The target is a PrcB C-terminal domain-containing protein from Micromonospora.

Target sequence: MPFRTLLHTTRYAGRRRPRPVGLFSVDSREEWAAEWDQPARRTEGEVRWGQELVLFVALGARPSSGFEVTIDQVDLCDMELRVHARESQPSGAVLDILTRPVHAVVIPHLRGVESITLIQRVVTSRD

Starting nanobody binder, numbered sequentially along the chain: EVQLVESGGGLVQPGGSLRLSCAASGFTIGYYPMYWVRQAPGKGLEWVSEIQPESDETKYPQSVRGRFTISRDNAKNTLYLQMNSLRPEDTAVYYCAKIAGVFVEPNGKAPFRVRGQGTLVTVSS

All structures and binding effects described here are predicted by computation, not measured.

## Variant 1: P106Y

The P106Y variant shows reduced predicted binding relative to the starting design, which remains the reference. Pro106, in the binder's CDR3, rests against target Gly22 and Gln120. The tyrosine variant cannot be placed reliably, so crowding by the larger ring is only a possible explanation.

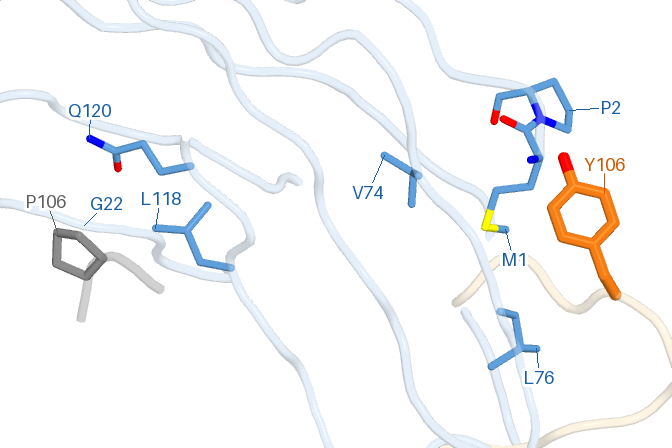
P106Y is overlaid on the reference pose, with the old side chain in gray, the new one in orange and target residues, including Gly22, Leu118 and Gln120, in blue. Here and below, any dashes link polar atoms that lie close in one sampled model; the text goes by what most predictions agree on, which may be fewer bonds.

## Variant 2: Y31F

With Y31F in place, predicted binding stays level, and the change is not kept. Either ring at this CDR1 position lies against target Glu30, suggesting that the hydroxyl contributes little. Elsewhere, binder Tyr32 gains a hydrogen bond to target Glu31 and binder Leu45 meets target Glu114, without net benefit.

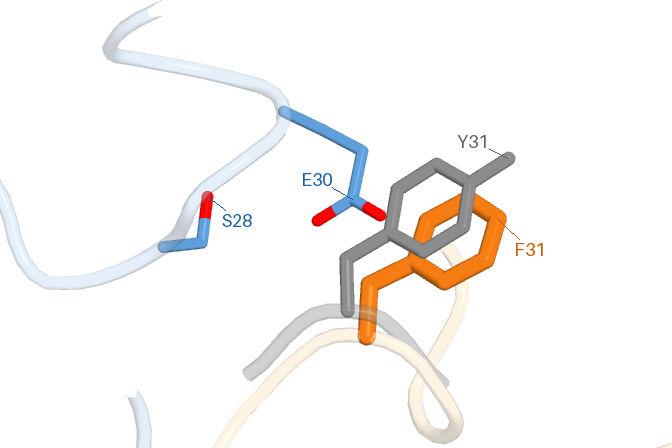
Y31F is shown beside target Ser28 and Glu30.

## Variant 3: P111T

P111T appears to hurt predicted binding and is discarded. Pro111 in CDR3 only grazes target Glu114 and Ser115, and the threonine variant has no dependable pose. The contacts do not explain the loss, although proline may help hold the loop in shape.

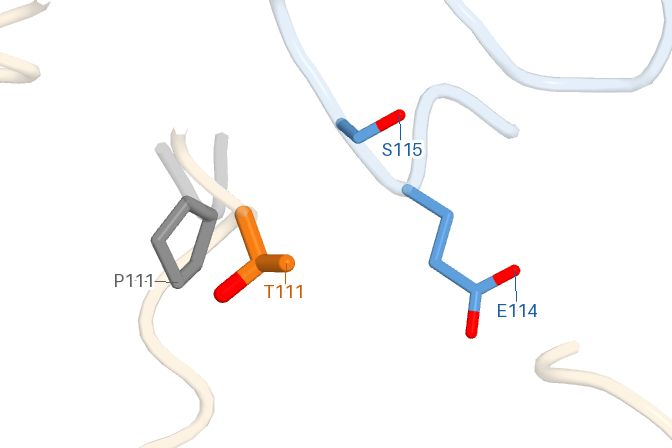
P111T is shown beside target Glu114 and Ser115.

## Variant 4: Y31H

Predicted binding to the target, given Y31H, rises, and this variant becomes the reference. Where the CDR1 tyrosine simply leans on target Glu30, histidine forms a hydrogen bond with it. A polar partner for the carboxylate is the likely advantage, since the other new contact, binder Leu45 against target Glu114, also appears with the neutral Y31F.

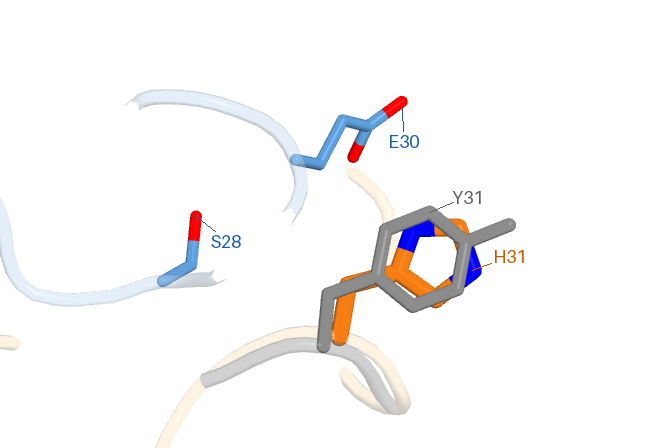
Y31H is shown with target Ser28 and Glu30.

## Variant 5: K109W

The K109W variant shows greatly reduced predicted binding and is dropped. In the reference, CDR3 Lys109 forms a salt bridge with target Glu80 and touches target Ser115. Tryptophan probably forfeits that charge pairing while adding awkward bulk, but its pose is too uncertain to confirm either effect.

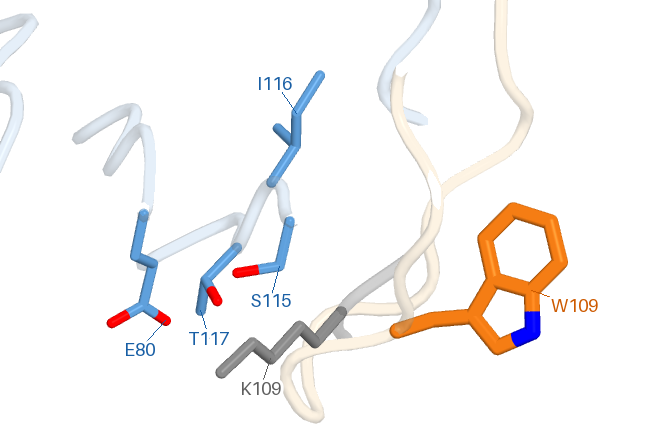
K109W is shown near target Glu80, Ser115, Ile116 and Thr117.

## Variant 6: E54Q

With E54Q in place, modelled binding holds steady, and the reference is unchanged. Glu54 in CDR2 makes only marginal contact with target Arg29 in this reference, and glutamine finds no lasting partner. The negative charge therefore seems dispensable in this background.

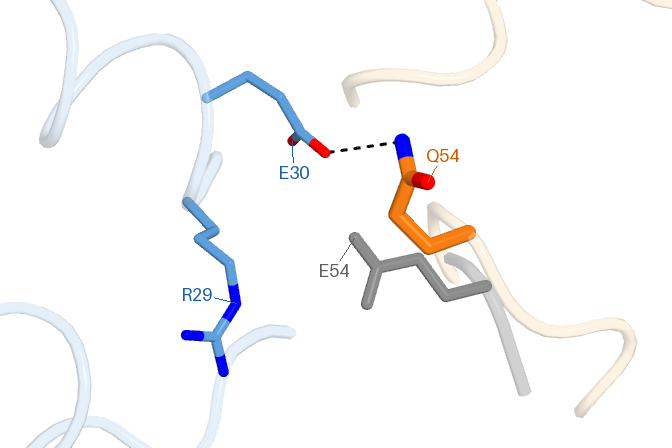
E54Q is shown near target Arg29 and Glu30.

## Variant 7: F103H

F103H appears to help predicted binding and is carried forward. Histidine preserves this CDR3 position's contact with target Phe24 and adds a hydrogen bond to the backbone of target Val21, which a phenyl ring cannot make. Binder Tyr32 also gains contact with target Asp27, while binder Leu45 leaves target Glu114. The new bond may contribute, but need not be the cause of the gain.

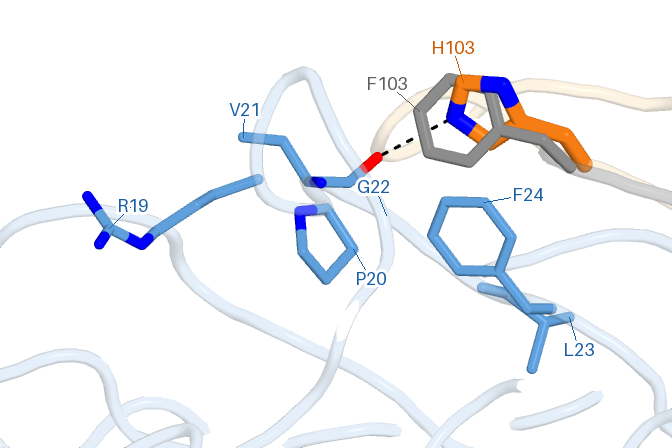
F103H is shown along the target segment from Arg19 to Phe24.

## Variant 8: A100P

Computed binding, given A100P, drops, so alanine stays. The hydrogen bond from this CDR3 residue's backbone to target Ser25 survives, but binder Val102 loses contact with target Ile116. Proline may distort the neighbouring loop, outweighing any relief as binder Glu54 moves away from the like-charged target Glu30.

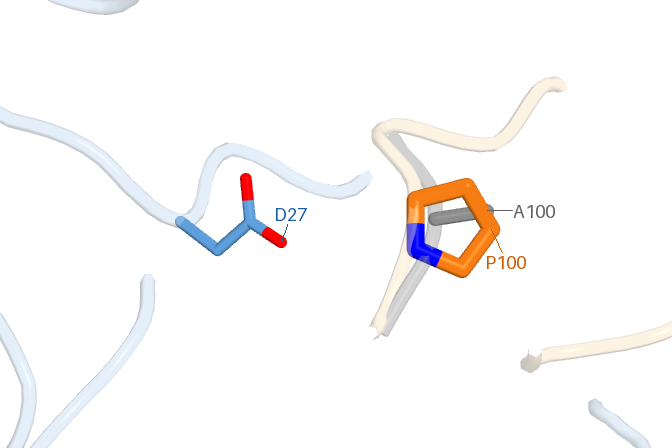
A100P is shown with target Asp27.

## Variant 9: P33Y

The P33Y variant shows weaker predicted binding and is not retained. Pro33 in CDR1 sits against target Gly50 and His109. Tyrosine keeps both contacts and adds a hydrogen bond to the Gly50 backbone, so the contacts do not account for the decline. The compact, rigid proline may suit the loop better.

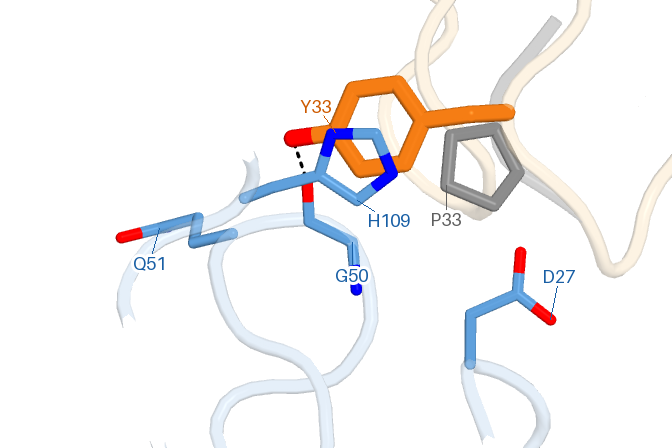
P33Y is shown among target Asp27, Gly50, Gln51 and His109.

## Variant 10: G108Y

With G108Y in place, predicted binding falls, and glycine is retained. Both residues pair their backbone with that of target Leu118. Nearby in CDR3, Pro106 shifts from target Val21 and Gly22 to Leu118, and binder Lys109 gains contact with target Glu80. This rearrangement suggests that the loop relies on the backbone freedom of glycine.

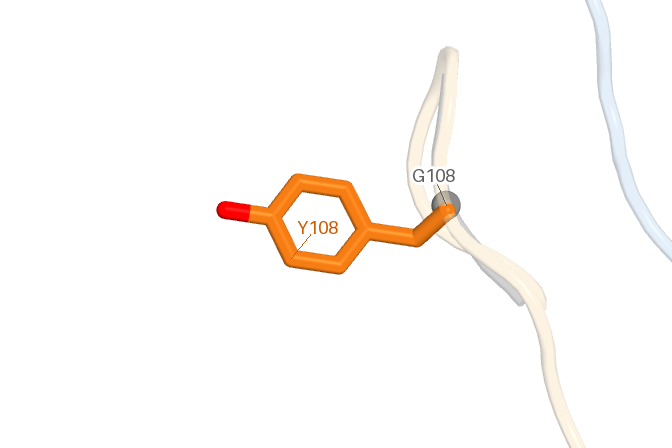
G108Y is shown with no target residue near enough to draw.

## Variant 11: E54P

E54P appears to weaken modelled binding and is set aside. In the current reference, CDR2 Glu54 forms a salt bridge with target Arg29 while lying close to the acidic target Glu30. Proline makes no stable target contact, although binder Leu45 regains target Glu114. Because uncharged glutamine is tolerated in an earlier background, proline's backbone constraint may matter more than the lost charge.

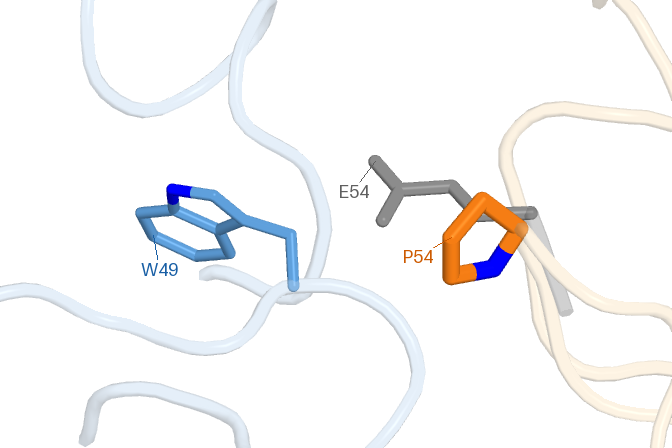
E54P is shown near target Trp49, with the reference binder overlaid on the variant's pose.

## Variant 12: Y32H

Predicted binding, given Y32H, rises, making this variant the reference. Tyr32 in CDR1 touches target Asp27, Ser28 and Glu31 but hydrogen-bonds only to Glu31. Histidine bonds to both carboxylates, so its two ring nitrogens plausibly fit this acidic patch better. In addition, binder Pro33 reaches target Asp27, and binder Arg113 engages target Arg111 and the backbone of target Leu110.

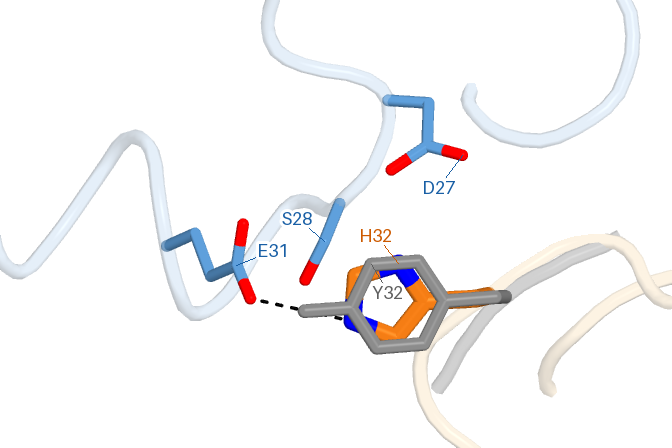
Y32H is shown with target Asp27, Ser28 and Glu31.

## Variant 13: P53L

The P53L variant shows sharply reduced predicted binding and is discarded. Pro53 in CDR2 fits against target Gly50, whereas leucine contacts target Trp49 instead. Binder His32 loses contact with target Ser28, and binder Glu54 moves away from target Glu30. The longer side chain may unsettle how CDR1 and CDR2 sit on the target.

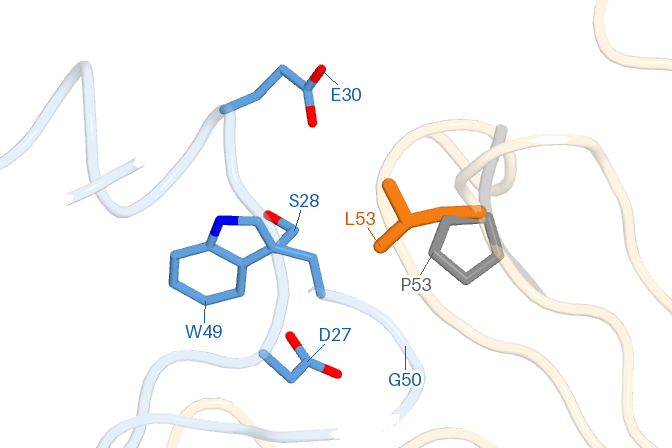
P53L is shown among target Asp27, Ser28, Glu30, Trp49 and Gly50.

## Variant 14: H103F

With the reversion H103F in place, computed binding stays level, so histidine remains. Phenylalanine gives up the hydrogen bond to the target Val21 backbone but spreads across target Pro20, Val21, Gly22 and Phe24, while binder Ile99 meets target His109. Broader packing may offset the lost bond, and the earlier advantage of histidine seems to depend on the background.

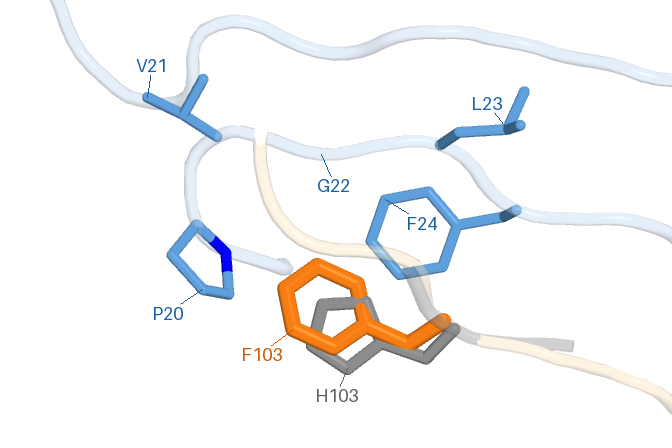
H103F is shown along the target segment from Pro20 to Phe24.

## Variant 15: G101R

G101R appears to strengthen predicted binding and joins the reference. Gly101 in CDR3 scarcely reaches target Ser25, whereas arginine forms a salt bridge with target Glu31. Binder Pro33 and Ile99 gain contact with target His109, while binder Phe112 and Arg113 lose some contacts around target Leu110, Arg111 and Glu114. Bringing positive charge to the acidic patch probably outweighs these losses.

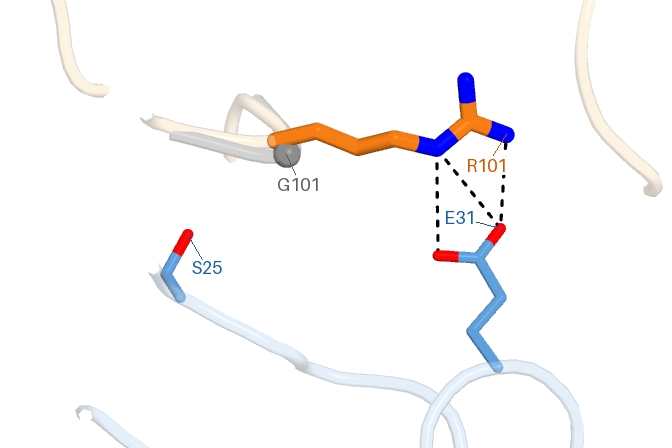
G101R is shown with target Ser25 and Glu31.

## Variant 16: V102L

Modelled binding, given V102L, drops, and valine is kept. Both CDR3 residues contact target Ser25 and Ile116 and bond to Ser25 through their backbone. With leucine, binder Ile99 and Phe112 also reach target Leu53, and binder Pro106 reaches target Gly22. These contacts leave the decline unexplained, though β-branched valine may better support an extended backbone.

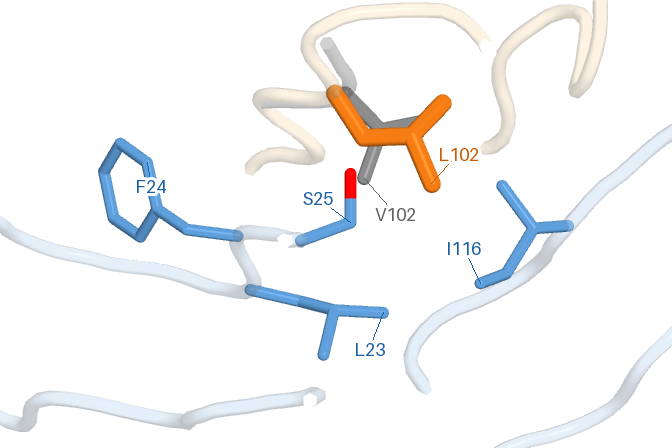
V102L is shown among target Leu23, Phe24, Ser25 and Ile116.

## Variant 17: A110N

The A110N variant shows essentially unchanged predicted binding and is not adopted. Alanine and asparagine make the same main-chain hydrogen bond with target Ile116. This CDR3 position appears to act through its backbone, leaving the added amide little to do.

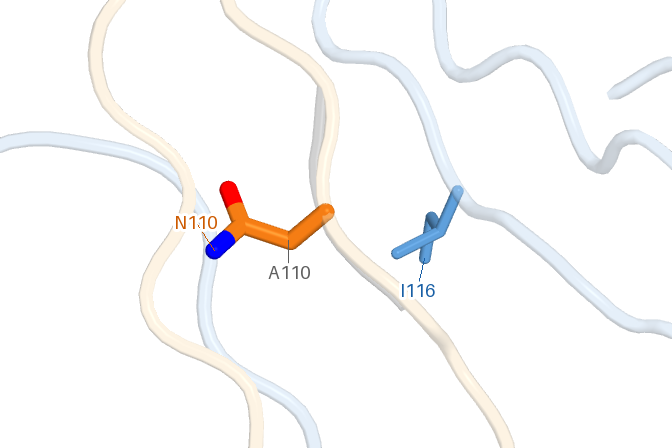
A110N is shown beside target Ile116.

## Variant 18: P106S

With P106S in place, predicted binding stays level, and the reference stands. Serine keeps proline's contact with target Gln120 but loses target Val21. Elsewhere in CDR3, Ile99, Phe112 and Arg113 gain contacts with target Asp27, Glu114 and the Leu110 backbone, respectively. Taken with P106Y, this suggests that small size matters more here than the proline ring.

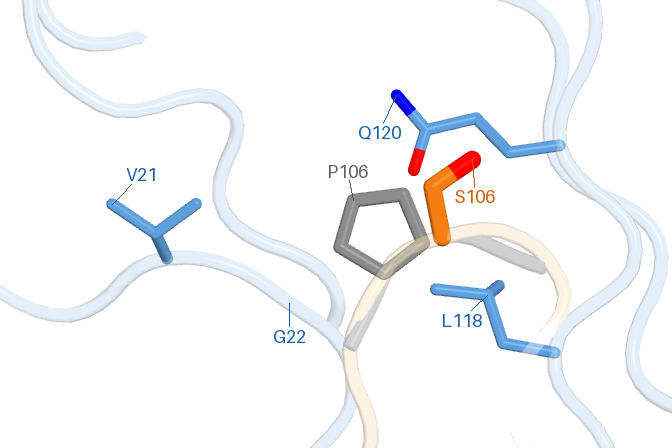
P106S is shown among target Val21, Gly22, Leu118 and Gln120.

## Final design

The best design carries Y31H, Y32H, G101R and F103H. It is predicted to bind far better than the starting nanobody, and its interface is modelled with confidence.

Final sequence: EVQLVESGGGLVQPGGSLRLSCAASGFTIGHHPMYWVRQAPGKGLEWVSEIQPESDETKYPQSVRGRFTISRDNAKNTLYLQMNSLRPEDTAVYYCAKIARVHVEPNGKAPFRVRGQGTLVTVSS

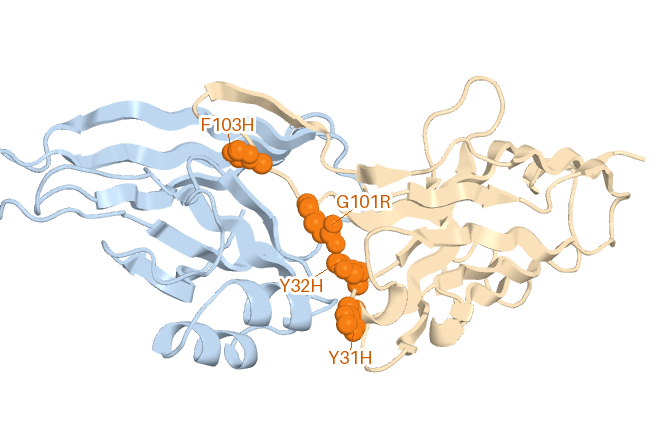
The final complex is shown with the target in pale blue, the binder in pale orange and the changed side chains as orange spheres.

## What the predictions favor

The predictions favor a CDR3 that binds largely through its backbone. Binder Val104, Asn107, Gly108, Ala110 and Phe112 pair with the target main chain at Leu23, Leu118, Ile116 and Glu114, while binder Ala100 and Val102 bond to target Ser25. Within this loop, the preferred side chains are valine at 102, a histidine or phenylalanine ring at 103 against target Phe24, a small residue at 106, glycine at 108 and lysine at 109.

The clearest predicted gains come at the target's acidic patch of Asp27, Glu30 and Glu31, which favors hydrogen-bonding histidines at binder positions 31 and 32 and arginine at 101. Salt bridges from binder Glu50 to target Arg111 and from binder Arg113 to target Glu114 also feature in the model, although no variant tests them.

The predictions disfavor larger residues in place of binder Pro33, Pro53, Val102, Pro106, Gly108 and Lys109, most strongly leucine at 53 and tryptophan at 109. They also disfavor threonine in place of binder Pro111 and new prolines at 54 or 100. Extra contacts alone do not ensure a predicted gain, and the target appears best served by polar and charged partners added without disturbing the shape of the loops.